Client: A lysine on a helix of my target, an alphaproteobacterial cytidine deaminase, offers a positive charge to my nanobody.

The target is: MEQNKALLFSNAKSVFSNAYAPYSKFNVSVSLLGKNTSIYTGVNVENSAFPQGMCAEAAAIGKMVTDGCTEIYEILVMADTKKPTTPCGGCRQRLMEFSKPNTPVYLCNLEGFLEETTMGLLLPGAFDLNTI

The starting nanobody is: EVQLVESGGGLVQPGGSLTLSCAASGSTFNINTMAWYRQAPGKKRELVAGIDKDGWKFYMDSVKGRFTISRDNAKNSVYLQMNSLRAEDTAVYYCTATKDIGGSGIFRYYWGQGTLVTVSS

Backbone model:
């Protein structure tokens, strides 16, 4: 488990400056380790109509599924902040569709790892058709 | 398609030094991170040190100050200078690389065959 997080960090770092965030000036990048051992990166893509923006997590998931992978083993989120930046609630739900409650999530800035958590801890009470 | 070949392993006394080398060949365009992992018998493989294409480096805590990673981008090669070796450093050392496939932001891992380092009196 721990052996992949540094590689996920380096890959998220390598794409971080490609984020399109002219309105917020707040870049986010994501690395997803797929079941097929590929790493899928994504960056946020803002829009002047703010509801039309795409989070980094959605961008990475779209790429992953297009490549034929539908299971996430590990997640890394990078933002240039001093405190951990978590996915927003909608992006947590998007990630949970392809992950498990025990799927590790690494919250990082450009300098290193800030927090390690899991999808289940990030999304307590997530929508799940089996629990309603 | 990337091939990684490690060299420089061997038998060394405690306190001694070795330099590991790893050369990447084949389709080496878009290699981002090169790293060294190690695996002792009966133990999990662990990250030792890594370096990305921009020279950002990371080390596991137990090797900081003793090991130095470096990279020659022109030769697609990574080096691990291992000083002050201890018995606990005995392992097979594996070179790895991640490559951005076609600039897509999809990265794949590549692994070498490993080189044995034995630290013994």
């Amino acid at each position: 488990m721990e052996q992949n997080k540094a590689l996920l960090f380096s890959n998220a770092k390598s794409v971080f400056s490609n984020a399109y965030a002219p309105y917020s000036k707040f870049n986010v990048s994501v690395s997803l380790l797929g079941k097929n051992t590929s790493i899928y990166t994504g960056v946020n893509v803002e829009n002047s109509a703010f509801p039309q923006g795409m989070c980094a997590e959605a961008a990475a998931i779209g790429k992953m599924v297009t490549d034929g992978c539908t299971e996430i083993y590990e997640i890394l989120v990078m933002a240039d902040t001093k405190k951990p930046t978590t996915p927003c609630g909608g992006c947590r739900q998007r990630l949970m569709e392809f992950s498990k409650p025990n799927t590790p999530v690494y919250l990082c800035n450009l300098e290193g790892f800030l927090e390690e958590t899991t999808m289940g801890l990030l999304l307590p009470g997530a929508f799940d058709l089996n629990t309603i | 398609e990337v091939q990684l070949v490690e060299s420089g392993g061997g038998l060394v006394q405690p306190g001694g030094s070795l330099t590991l080398s790893c050369a990447a060949s084949g389709s080496t365009f878009n290699i981002n991170t090169m790293a060294w992992y190690r695996q002792a018998p009966g133990k999990k493989r662990e990250l030792v040190a890594g370096i990305d294409k921009d020279g950002w480096k990371f080390y596991m805590d137990s090797v900081k100050g003793r090991f130095t990673i470096s990279r020659d981008n022109a030769k697609n090669s990574v080096y691990l200078q291992m000083n002050s070796l201890r018995a606990e450093d005995t392992a097979v050392y594996y070179c790895t690389a991640t490559k951005d496939i076609g600039g897509s932001g999809i990265f794949r891992y590549y692994w070498g065959q490993g080189t044995l380092v034995t630290v013994s009196s």

Numbering each chain sequentially, how do they meet?

Consultant: That lysine, Lys13, pairs with the binder's CDR2, while CDR3 runs along the target strand bearing Ile39 and Thr41. Every structure and outcome here comes from computation, with nothing measured at the bench.

Client: In CDR3, Ser104 hydrogen-bonds through its backbone to target Lys63. What does p.Ser104Asp do?

Consultant: Predicted binding is far weaker, and the mutant has no reliable pose. A backbone contact alone doesn't explain why aspartate fares so badly.

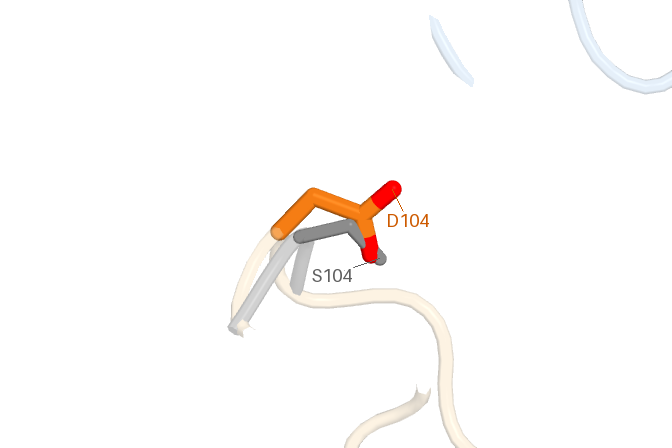
The p.Ser104Asp site, with the old side chain gray and the new orange; target residues, blue in close-ups, are too distant to appear here. In every panel, a dashed line is a polar contact in that particular model; the text goes by what most predictions agree on, which may be fewer bonds.

Client: Trp56 in CDR2 rests against target Phe9 and Lys13. How about p.Trp56Pro?

Consultant: It ranks far worse, and its placement is uncertain. Proline probably cannot replace the broad indole surface against the helix, and it may distort the binder's backbone.

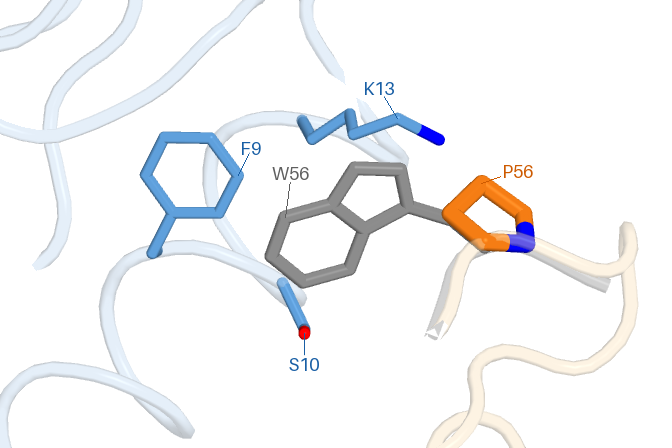
The p.Trp56Pro mutant laid onto the earlier pose, with target Phe9, Ser10 and Lys13.

Client: Thr98 in CDR3 touches target Leu7 and hydrogen-bonds to Asn11. What follows from p.Thr98Asp?

Consultant: Predicted binding is far stronger, so this becomes the parent sequence. Asp98 keeps the Asn11 bond but leaves Leu7. Target Ser10 gains a bond from binder Asp52 and packing from Trp56, while binder Asn32 switches from its backbone to its side chain. Some packing by binder Thr33 and Tyr37 is lost, but a better seat on the helix may outweigh that.

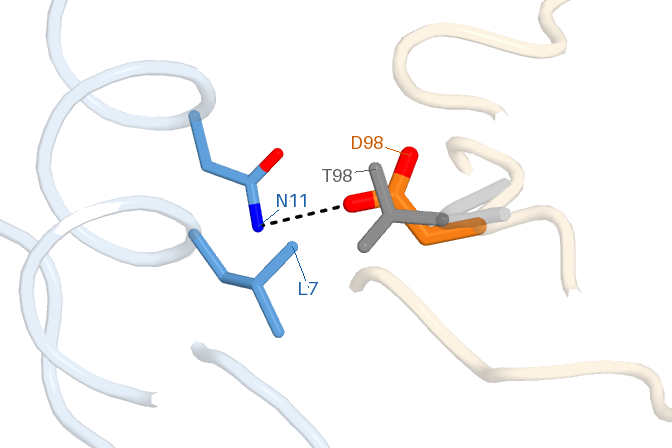
The p.Thr98Asp mutation beside target Leu7 and Asn11.

Client: Back at Ser104, with its backbone bond to target Lys63, what about p.Ser104Gly?

Consultant: That is expected to hurt. The bond survives, so the cost may lie in glycine making the loop floppier.

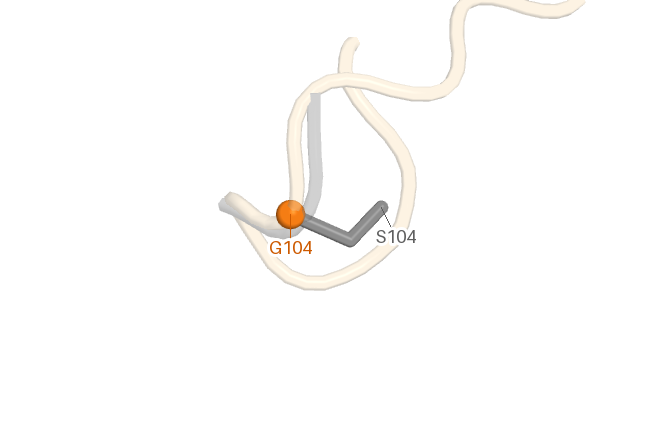
The p.Ser104Gly site, with no target residue near enough to draw.

Client: And p.Ser104Thr, at that same backbone contact?

Consultant: The ranking is essentially unchanged, and the parent sequence keeps serine. The bond to target Lys63 persists, and a small, neutral hydroxyl side chain seems to suit this position.

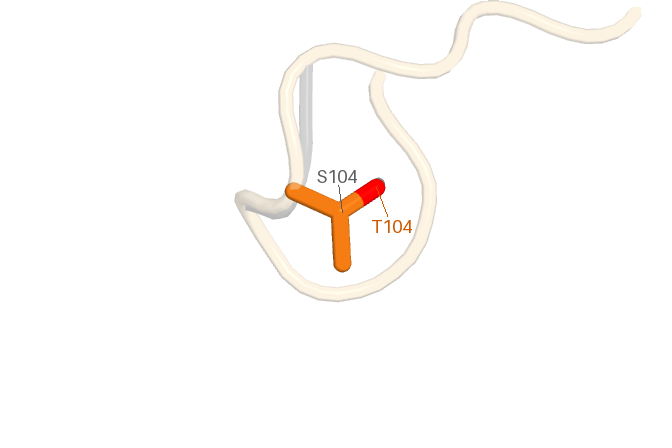
The p.Ser104Thr site, without target residues in range.

Client: Asp54 in CDR2 forms a salt bridge with target Lys13. How does p.Asp54Trp fare?

Consultant: It is computed to be strongly unfavorable. Tryptophan finds no lasting partner, and binder Asp52 and Trp56 also lose hold of Lys13. The acid may help position that lysine for its neighbors.

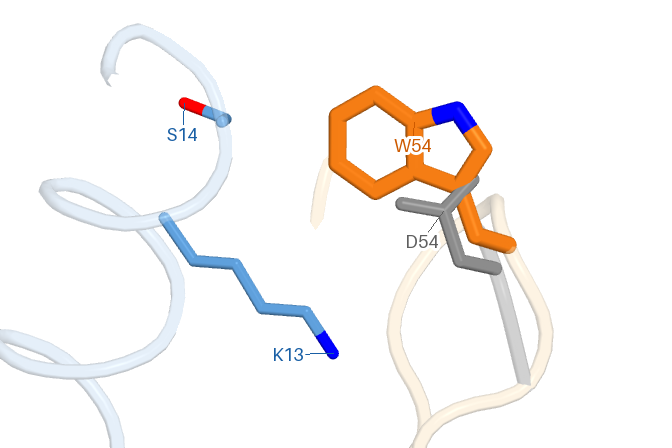
The p.Asp54Trp mutation near target Lys13 and Ser14.

Client: Ile106 in CDR3 nestles against target Tyr40, Lys63 and Asp67. What happens with p.Ile106Asp?

Consultant: The mutant ranks far worse, with no dependable binding arrangement. Aspartate likely sacrifices nonpolar packing while bringing a like charge toward target Asp67.

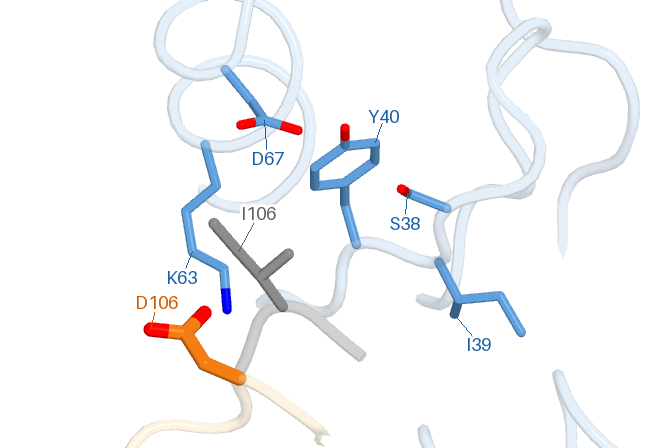
The p.Ile106Asp mutation with target Tyr40, Lys63 and Asp67.

Client: What about p.Ile106Lys, against the same patch?

Consultant: Predicted binding is weaker. Lys106 lies against target Ser38, Tyr40 and Asp67, forming a salt bridge with the last. However, binder Arg108 loses its own bridge to Asp67, and binder Ser104 its bond to target Lys63, so the new charge seems to displace existing interactions.

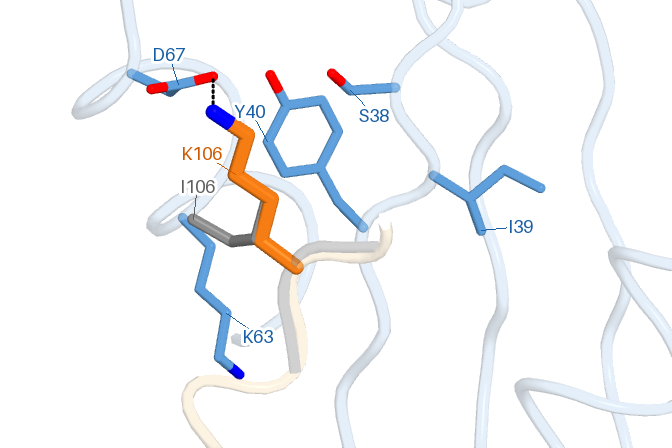
The p.Ile106Lys mutation among target Ser38, Tyr40, Lys63 and Asp67.

Client: And replacing that isoleucine through p.Ile106Val?

Consultant: It ranks about level, so isoleucine stays. Valine still reaches target Tyr40 and Lys63, though not Asp67, suggesting that branched, nonpolar character matters more than exact length.

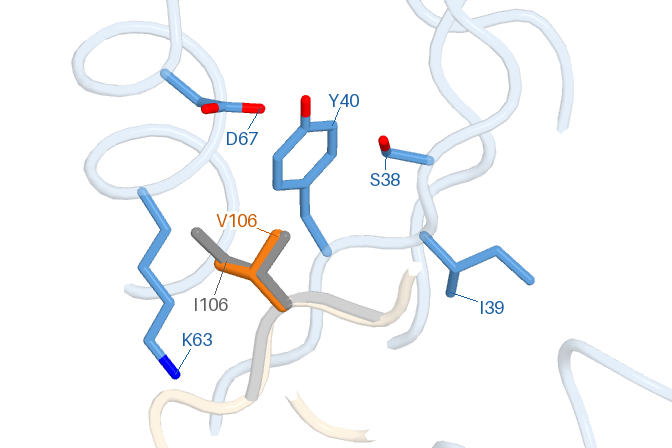
The p.Ile106Val mutation alongside target Tyr40, Lys63 and Asp67.

Client: Asp52 in CDR2 hydrogen-bonds to target Ser10 and pairs with Lys13. What does p.Asp52His do?

Consultant: It is expected to hurt badly. Histidine only grazes target Ser10 and Ser14, and binder Asp54 loses its Lys13 bridge too, amid other packing shifts. The lysine apparently needs negative charge opposite it.

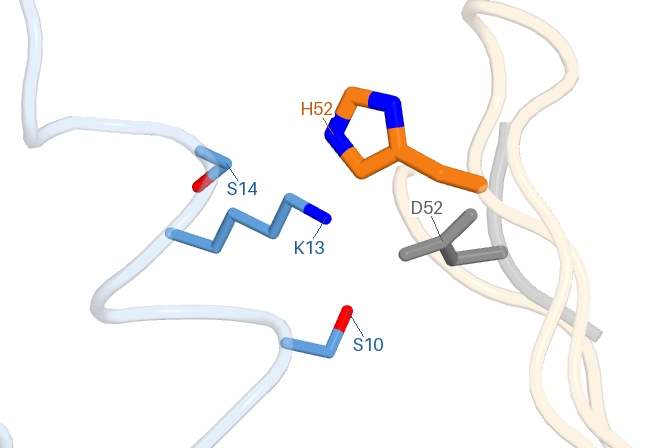
The p.Asp52His mutation facing target Ser10, Lys13 and Ser14.

Client: Gly105 in CDR3 bonds backbone to backbone with target Thr41. How about p.Gly105Gln?

Consultant: Predicted binding is much weaker, and no trustworthy pose emerges. Adding a side chain may disturb the close approach of the backbones.

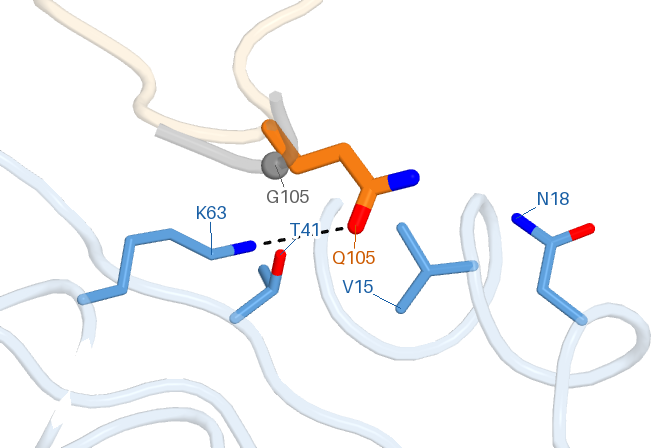
The p.Gly105Gln mutation with target Val15, Asn18, Thr41 and Lys63.

Client: And p.Gly105Tyr, at that same pairing with target Thr41?

Consultant: This ranks far worse as well, again without a settled pose. The ring may crowd the site, or the loop may need a bend that glycine adopts most easily.

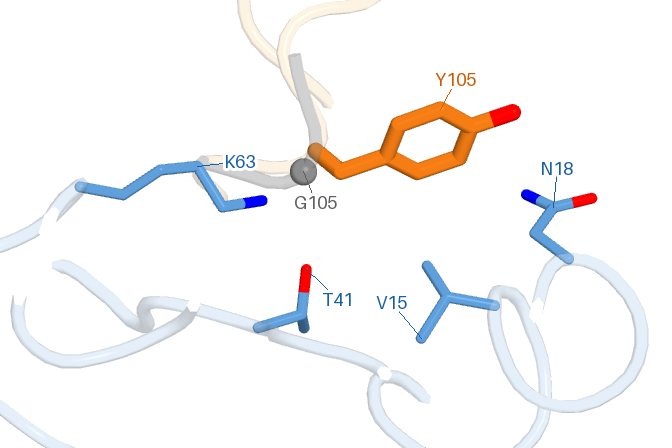
The p.Gly105Tyr mutation near target Val15, Asn18, Thr41 and Lys63.

Client: Tyr109 in CDR3 now leans on target Leu7. What comes of p.Tyr109Ile?

Consultant: It is computed to be favorable and joins Asp98 in the parent sequence. Ile109 only brushes target Leu7 and Thr37, while binder Asp98 gains contact with Leu7. A smaller side chain may let its neighbors settle, though the contacts don't clearly explain the gain.

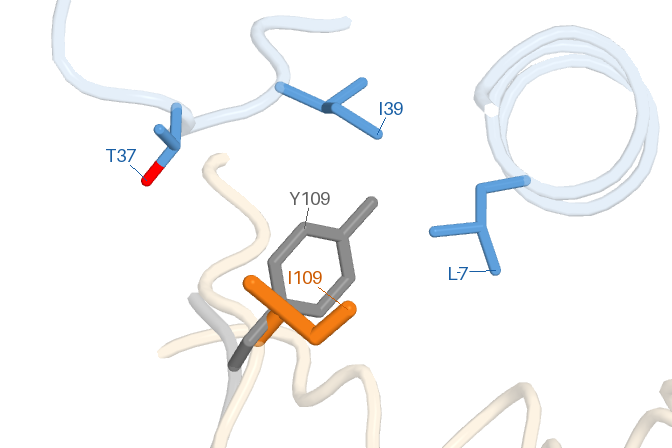
The p.Tyr109Ile mutation beside target Leu7, Thr37 and Ile39.

Client: Returning to Gly105 and its bonds to target Thr41, what about p.Gly105Asn?

Consultant: That ranks far below the parent sequence. Asn105 keeps the Thr41 bonds, touches target Val15 and adds a backbone bond to Lys63, while binder Asp98 slips off target Leu7. As with glutamine and tyrosine, strain from replacing glycine is a plausible cost, despite the added contacts.

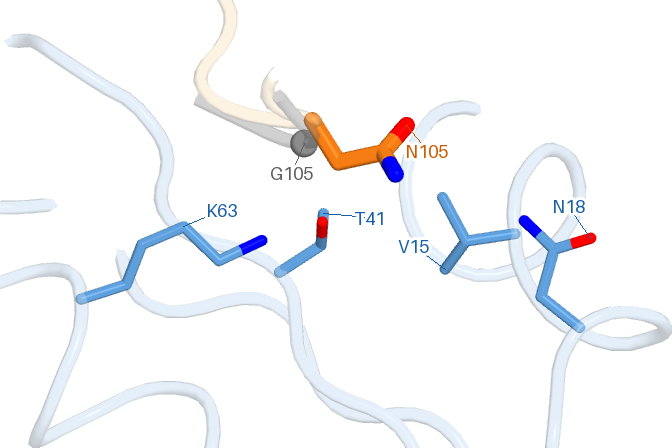
The p.Gly105Asn mutation among target Val15, Asn18, Thr41 and Lys63.

Client: Gly102 in CDR3 has no consistent contact with the target. What does p.Gly102Arg change?

Consultant: Predicted binding is about the same, so glycine remains. Arginine finds no stable partner either and probably faces solvent. Binder Asp98 loses target Leu7 here too, suggesting that this contact matters little by itself.

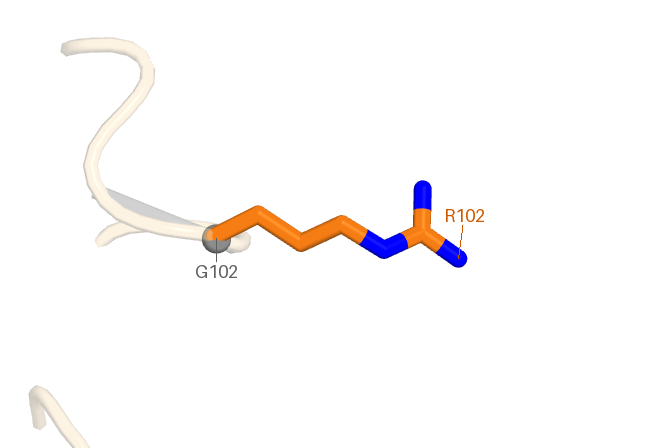
The p.Gly102Arg site, with no target residue close enough to show.

Client: Arg108 in CDR3 makes a salt bridge with target Asp67. How does p.Arg108Tyr compare?

Consultant: It is computed to be unfavorable. Tyrosine merely skims target Ser38, and binder Asp98 again leaves target Leu7. Losing the charge pair is the likelier cause.

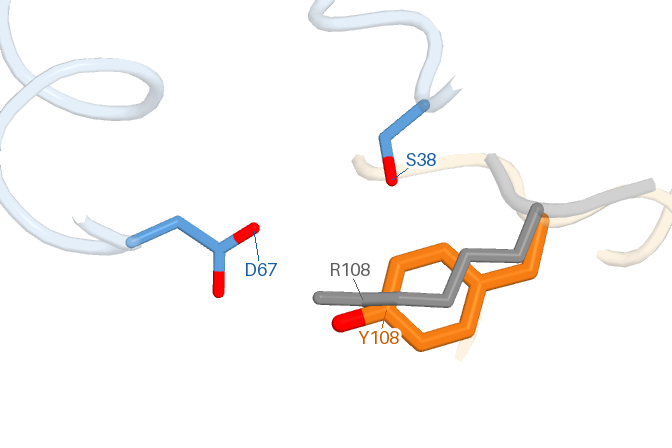
The p.Arg108Tyr mutation with target Ser38 and Asp67.

Client: Which design comes out best overall?

Consultant: The p.Thr98Asp/p.Tyr109Ile mutant, which ranks far better than the start and has a confidently predicted interface.

Its sequence is: EVQLVESGGGLVQPGGSLTLSCAASGSTFNINTMAWYRQAPGKKRELVAGIDKDGWKFYMDSVKGRFTISRDNAKNSVYLQMNSLRAEDTAVYYCTADKDIGGSGIFRIYWGQGTLVTVSS

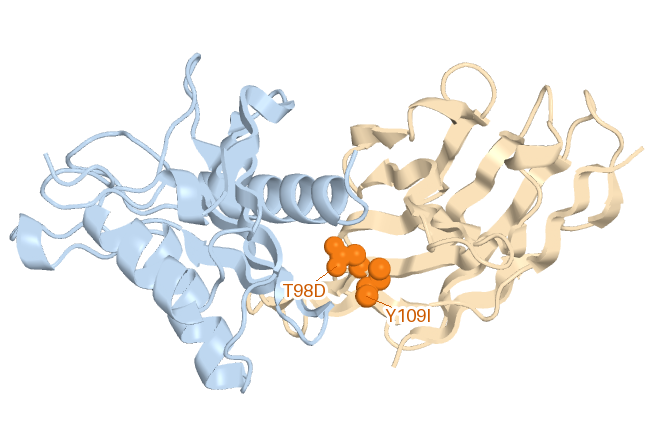
The whole final complex, target pale blue and binder pale orange, with side chains that differ from the start as orange spheres.

Client: So what does this target want from a binder?

Consultant: Along the target helix, the predictions favor acidic binder residues at 52 and 54 near Lys13, although the Asp54 bridge is not evident in the final complex. They also favor a broad aromatic at 56 against target Phe9, aspartate at 98 by target Asn11, and isoleucine over tyrosine at 109.

Along the target strand and beside Lys63, they favor binder serine or threonine at 104, glycine at 105, a branched nonpolar side chain at 106, and arginine at 108 opposite target Asp67. Binder Asn32 and Phe107 also hold contacts in both the starting and final designs, but no mutant tests them. The predictions argue against any side chain at 105, charge at 106, aspartate or glycine at 104, proline at 56, and trading a salt bridge for an aromatic ring.